Mutating a minibinder against a bacterial carbohydrate-binding protein

The target is a bacterial carbohydrate-binding protein, or possibly one domain of it: MRKTIIAPSAPTHDQPDVQWLNVPDIAHIAITSEAPDYPIENVFALTATSGWRAATSGPQILNLTFDQPQDLKCIWLKFIETEHQRTQEFLLSYSKDQGQIFHELVRQQWNFNPQNATQEIENIQVDLTAVTTLQLVITPDMSNSPLTASLCEWRMA

Its binding site is a set of strands flanked by loops. Facing them is a 65-residue helical minibinder, which starts as: QRRFTAEEYDEILAILFKRIEELRELLQALERQGLGDSEEYKIARELYKAVMEEYFETAQELQNQ

Here is the predicted structure of the unmutated complex.
């Protein structure tokens, strides 16, 4: 079916036209915790899900190790918080040596507010070769509340 | 079955996470100084790996309670 979309030039607000890697087929992940209804596999789905949530409070570490080194041009992160005011931080890093050393890509904080700030989307453009490992460190609330970390989508190409 | 209370696990995890952050900063500083092949760097990397493994193990113990 041929489709033409005639719209204002604002494609950067939509999901990019990118062929995302099928991460579950090419990588494994180590995580510090997950809540039973919010398993980590949800973040790699290419459809809407309820995402991942930690089962414990405090910072969480997600280590994604590729079966073979990958070249990466784009990393997509989506976070959703609709119930609590909080400041969540993520630190995204990469390794070329199986996690022996990590190099920081992005460290960012987001102030969630149920009334008007419920979603954070990061479309991170990179130019990485031979990446063996991606690491996310997610601090659930910089104010040290008992809230748990969450992540809705984690995609890469 | 449980080795620690939930509060004790939280304290242990906070200590280990702070050490992870300190070691990450040390490794980055040593790399910027051109000391990535030094004995100091090798020792710091081994310690970072050990503390990271302990962090994951401790977090999984807490979750499995």
């Amino acid at each position: 079916m041929r489709k033409t979309i005639i719209a204002p030039s604002a494609p950067t607000h939509d999901q990019p036209d990118v062929q995302w890697l099928n991460v579950p087929d090419i990588a494994h992940i180590a995580i510090t915790s997950e809540a039973p209804d919010y398993p980590i596999e949800n973040v790699f789905a290419l459809t809407a899900t309820s995402g991942w949530r930690a089962a414990t409070s405090g910072p969480q570490i997600l280590n994604l190790t590729f079966d073979q080194p990958q070249d990466l041009k784009c990393i997509w992160l989506k976070f959703i918080e609709t119930e609590h005011q909080r400041t969540q931080e993520f630190l995204l890093s990469y390794s070329k040596d199986q996690g022996q050393i990590f190099h920081e890509l992005v460290r960012q904080q987001w102030n969630f507010n149920p009334q008007n700030a419920t979603q954070e989307i990061e479309n991170i453009q990179v130019d990485l070769t031979a990446v063996t490992t991606l690491q996310l460190v997610i601090t659930p609330d910089m104010s040290n509340s008992p809230l748990t970390a969450s992540l809705c989508e984690w995609r890469m190409a | 079955q449980r080795r620690f209370t939930a509060e004790e696990y939280d304290e242990i995890l906070a200590i280990l996470f702070k050490r992870i952050e300190e070691l990450r900063e040390l490794l980055q500083a040593l790399e910027r100084q051109g000391l990535g092949d030094s004995e100091e760097y090798k020792i710091a990397r081994e310690l970072y790996k050990a503390v990271m493994e302990e962090y994951f193990e401790t977090a999984q113990e807490l979750q499995n309670q």

The target's strands offer hydrophobic side chains such as I61, L91 and V137 beside the polar E104, R107 and Q135. Its loops contribute T32 to E34, A55, T56, P59, and Q100 to F102. Nothing here is measured: every structure and outcome is a prediction.

1. With the starting design as the baseline, I15V, E40A and F56I sharply lower predicted affinity. Binder positions 15 and 40 make no lasting target contact, which points to F56I. The phenylalanine ring covers target A30, I31, T32 and I61, whereas the smaller, branched isoleucine reaches only T32 and I61. A new contact between binder Q60 and target T32 does not compensate.

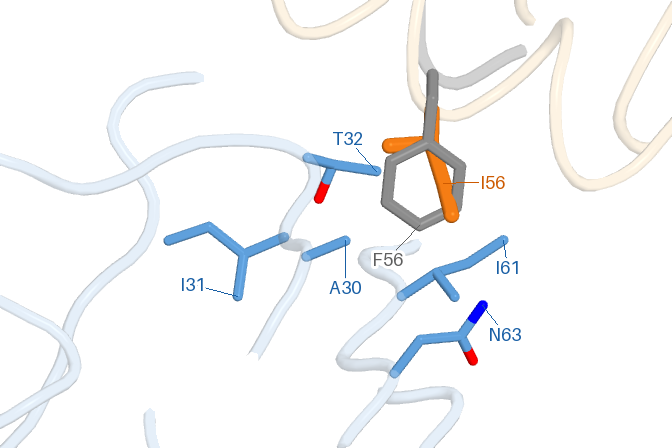
F56I with target A30, I31, T32 and I61; the old side chain is gray, the new one orange and the target's residues blue. The close-ups each come from a single predicted structure, whose polar contacts are dashed; some don't hold up in repeat predictions, and the text doesn't count them.

2. For the E31L, F56L and A59S variant, we'd expect much weaker binding than the starting design's. Binder L31 gains packing on target I101, binder Q28 hydrogen-bonds to the backbone of target F102, and binder S59 still meets target T32. But leucine at 56 touches only T32, so losing the ring is again a plausible cause.

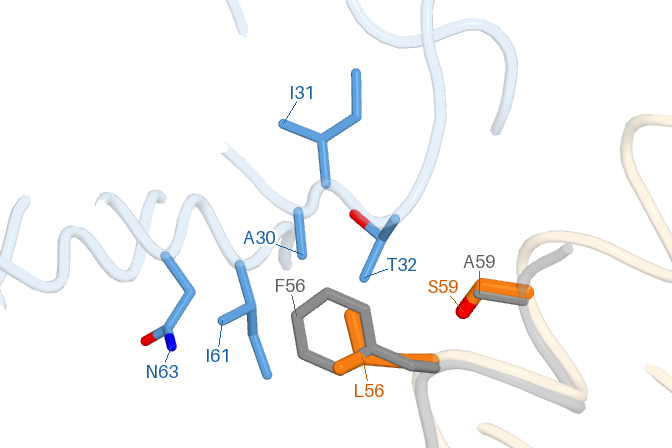
F56L and A59S with target A30, I31, T32 and I61.

3. The predicted affinity conferred by R24K, Y55W and F56L trails the starting design's by a wide margin. Originally, binder R24 hydrogen-bonds to target Q135, while binder Y55 lies against target T32 and I61 and bonds to the P59 backbone. The variant cannot be placed reliably, leaving each mutation's share unclear.

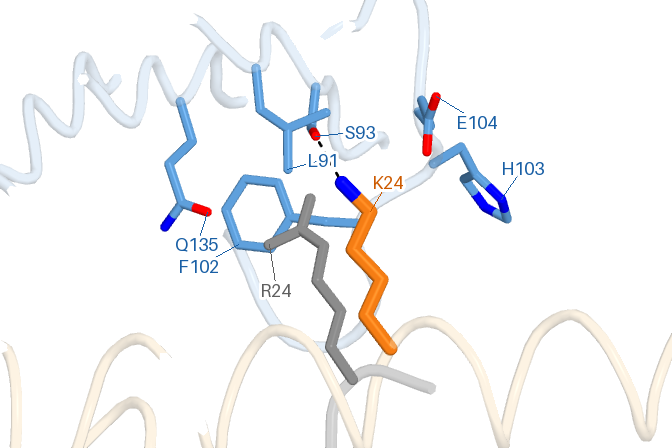
R24K with target L91, S93, E104 and Q135.

4. Modeled here are R24Y, Y48W and Q60R, and they appear to impair binding severely. Before the change, binder Y48 rests on target F102, and binder Q60 grazes target I31 and T32. Both side chains grow, but without a trustworthy pose, crowding is only a guess.

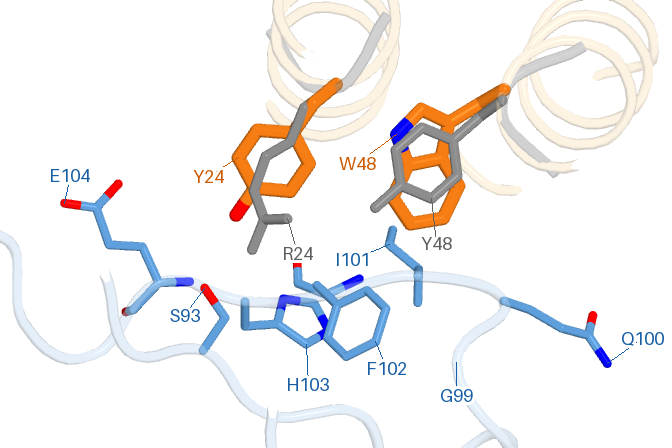
R24Y and Y48W laid onto the earlier design's pose, with target S93 and G99 to E104.

5. F17L with E31Y seems to hurt predicted binding badly. Binder F17 sits against target P59 and V137, a nonpolar surface that leucine might cover less well. The variant has no dependable pose, however, and the tyrosine could also be responsible.

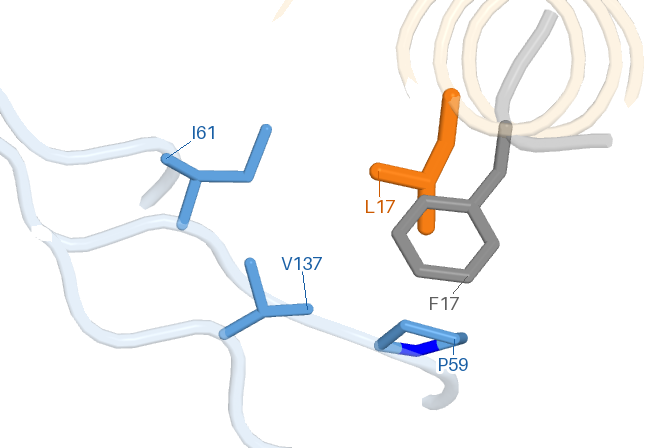
F17L with target P59, I61 and V137.

6. If you make A59G in this binder, predicted binding drops steeply, and the pose becomes uncertain. Glycine removes the methyl group that touches target T32 and also tends to loosen helices. Either effect could explain why so small a mutation costs so much.

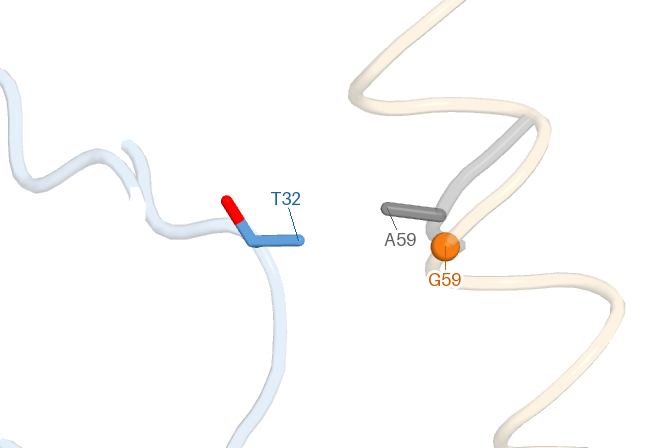
A59G with target T32.

7. Against the starting design, I20V, F56H and Q63Y greatly lower predicted affinity. Binder I20 only brushes target I61, but binder Q63 lies against target S33 and A55 and hydrogen-bonds to the E34 backbone. Replacing both Q63 and F56 probably disrupts the second helix's hold, though the new contacts cannot be determined.

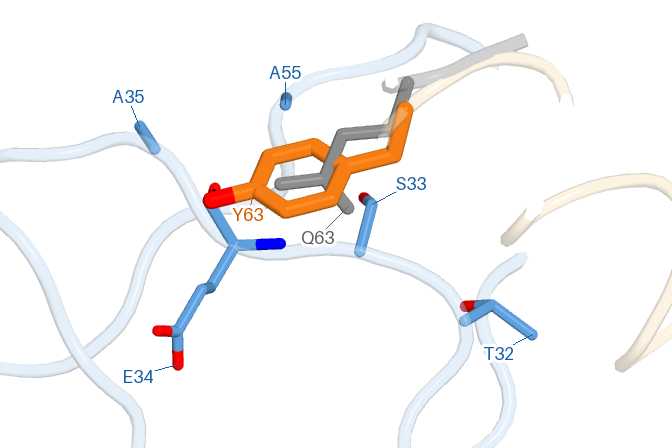
Q63Y with target S33, E34 and A55.

8. For the R24F and R45A variant, we'd expect stronger binding than the starting design's, and it becomes the best design so far. Binder position 24 trades its hydrogen bond to target Q135 for packing on L91, S93 and E104, while the alanine gives up a hydrogen bond to target Q100. Binder Q28 now bonds to the target's F102 backbone, and binder E25 forms a salt bridge with target R107, albeit near the like-charged E104. These gains presumably outweigh the losses, but neither mutation is tested alone.

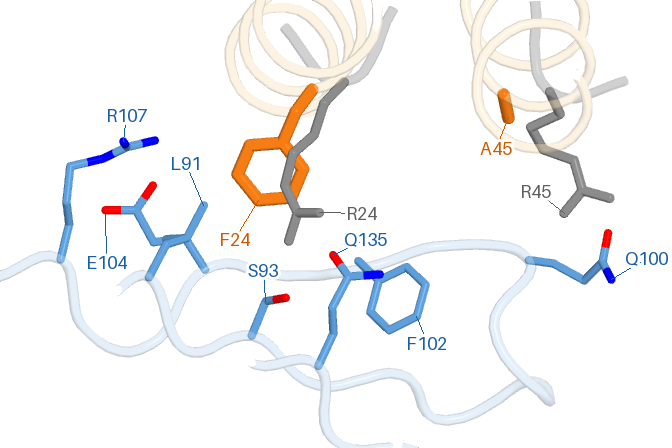
R24F and R45A with target L91, S93, Q100, E104 and Q135.

9. The predicted affinity conferred by F24T and Y55W falls far short of the best design so far, and no reliable pose emerges. Threonine is probably too short to span target L91, S93 and E104. Tryptophan lacks the tyrosine hydroxyl that suits the target's P59 backbone. Either could matter.

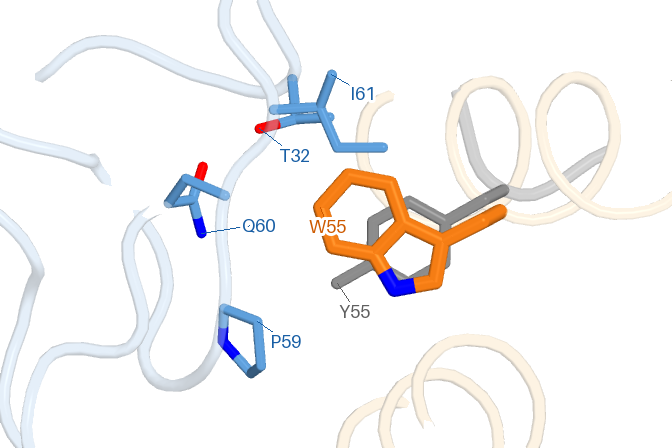
Y55W with target T32, P59, Q60 and I61.

10. Modeled next are Q28N and E31S, which appear to impair binding. Binder Q28 reaches the backbone of target F102 and E104, and binder E31 hydrogen-bonds to target H103. The shorter replacements lose these bonds, and binder F24 loses contact with target S93. Polarity without reach seems insufficient here.

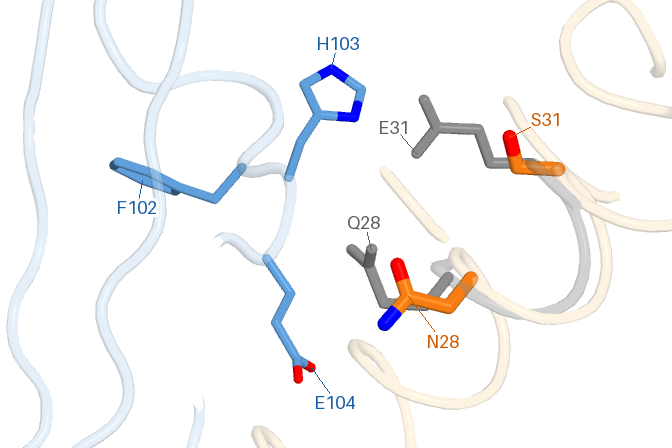
Q28N and E31S with target F102, H103 and E104.

11. F56H on its own seems to hurt predicted binding greatly. The binder adopts a different pose, in which histidine hydrogen-bonds to target S57 instead of covering A30, I31, T32 and I61. A smaller, more polar ring apparently suits that patch poorly.

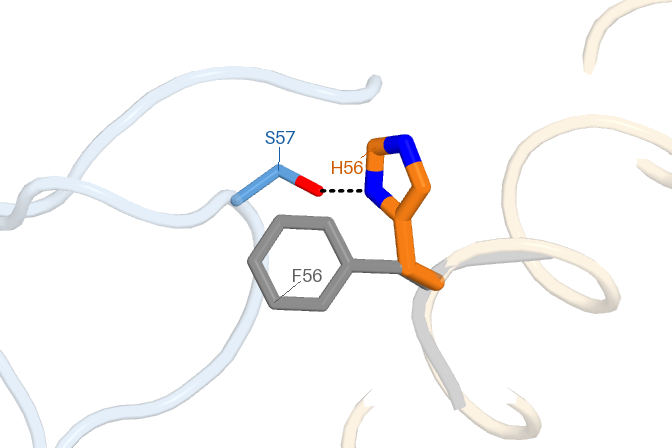
F56H with target S57, the old binder laid onto the new pose.

12. If you make M52T, predicted binding goes up, and the mutation is carried forward. Methionine packs against target I61, whereas threonine only skims I61 and Q135. The contacts do not explain the gain.

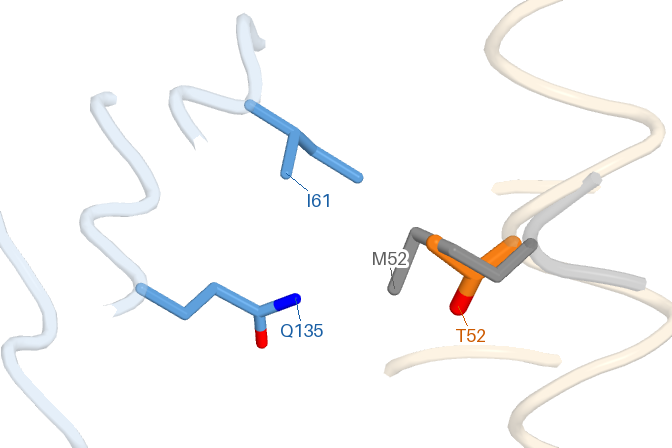
M52T with target I61 and Q135.

13. With the best design so far as the baseline, R2S, E31M and Y41M raise predicted affinity, and all three are kept. Binder position 31 exchanges its hydrogen bond to target H103 for packing on both I101 and H103. Binder M41 retains the tyrosine's contact with target I101, and position 2 has no steady contact either way. Flexible, nonpolar methionines may fit well around that isoleucine, though the credit cannot be divided.

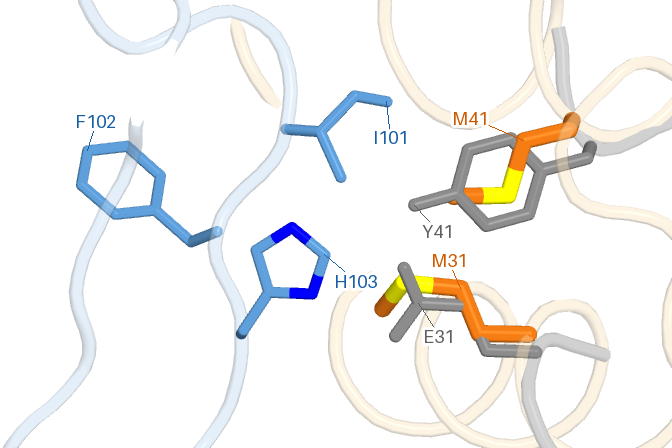
E31M and Y41M with target I101, F102 and H103.

14. For the Q63E variant, we'd expect far weaker binding than for the best design so far. The pose changes, and the residue loses target S33, E34 and A55. Glutamate has nearly glutamine's shape, but it cannot donate a hydrogen bond to the target's backbone, and its charge may be unwelcome beside E34.

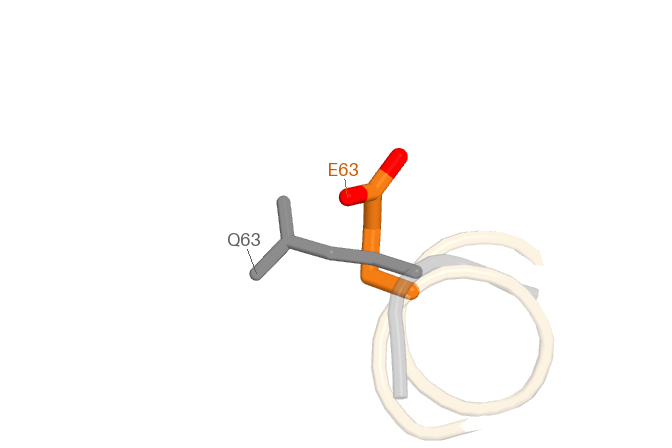
Q63E, the old binder laid onto the new pose, with no target residue close enough to draw.

15. The predicted affinity conferred by F56W trails that of the best design so far. Phenylalanine now covers target N63 as well as A30, I31, T32 and I61. Tryptophan, in a different pose, hydrogen-bonds to target S57 and rests on N144, S145 and P146. The larger ring may not fit the original patch.

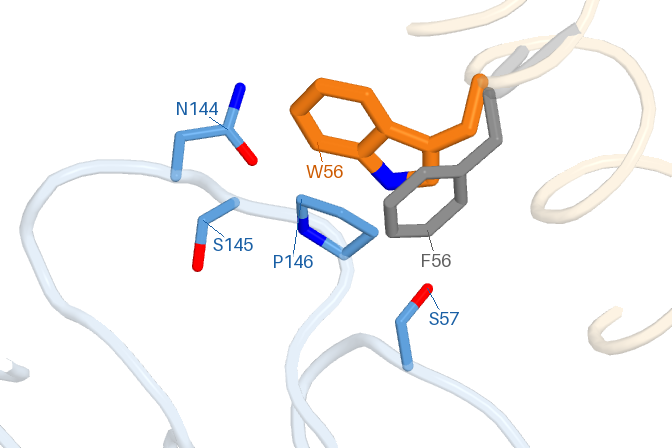
F56W with target S57, N144, S145 and P146, the old binder laid onto the new pose.

16. Modeled in this trial is Q28Y, and it appears to impair binding heavily. Glutamine's amide can both donate and accept hydrogen bonds, which suits the backbone of target F102 and E104. A bulky tyrosine probably cannot reproduce that arrangement, although its pose is too uncertain to tell.

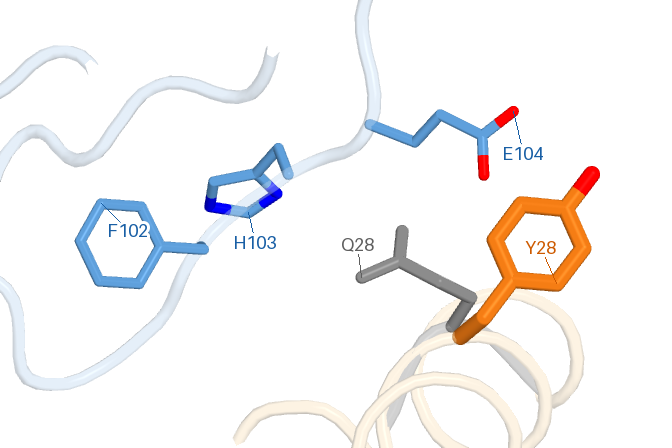
Q28Y laid onto the earlier design's pose, with target F102, H103 and E104.

The best design overall carries R2S, R24F, E31M, Y41M, R45A and M52T. Its interface is modeled with confidence, and it is predicted to bind far better than the start: QSRFTAEEYDEILAILFKRIEELFELLQALMRQGLGDSEEMKIAAELYKAVTEEYFETAQELQNQ

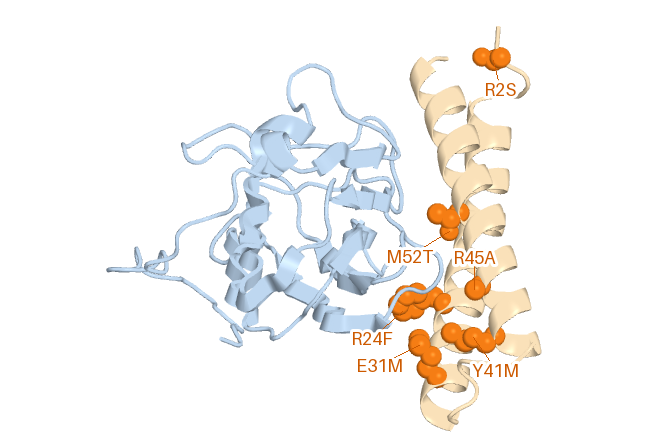
The final complex, with the target pale blue, the binder pale orange and side chains that differ from the start as orange spheres.

So what does this target want? On the binder's second helix, the predictions favor phenylalanine at 56, over target A30 to T32 and I61; alanine at 59, against target T32; and a neutral glutamine at 63, bonded to the target's E34 backbone. The binder also retains tyrosines at 48 and 55, each combining packing with a hydrogen bond, though neither is tested alone.

On the first helix, they favor glutamine at 28 to reach the backbone of target F102 and E104. Grouped mutations give less direct support for phenylalanine at binder position 17, on target P59 and V137, and at 24, on target L91. The same holds for methionine at 31, which joins the second helix's M41 on target I101. Threonine is preferred to methionine at binder position 52, for reasons that remain unclear.

The predictions argue against glycine at 59, a negative charge at 63, tyrosine at 28 and every replacement tried for the binder's F56. At this interface, even a close chemical relative can be a poor substitute.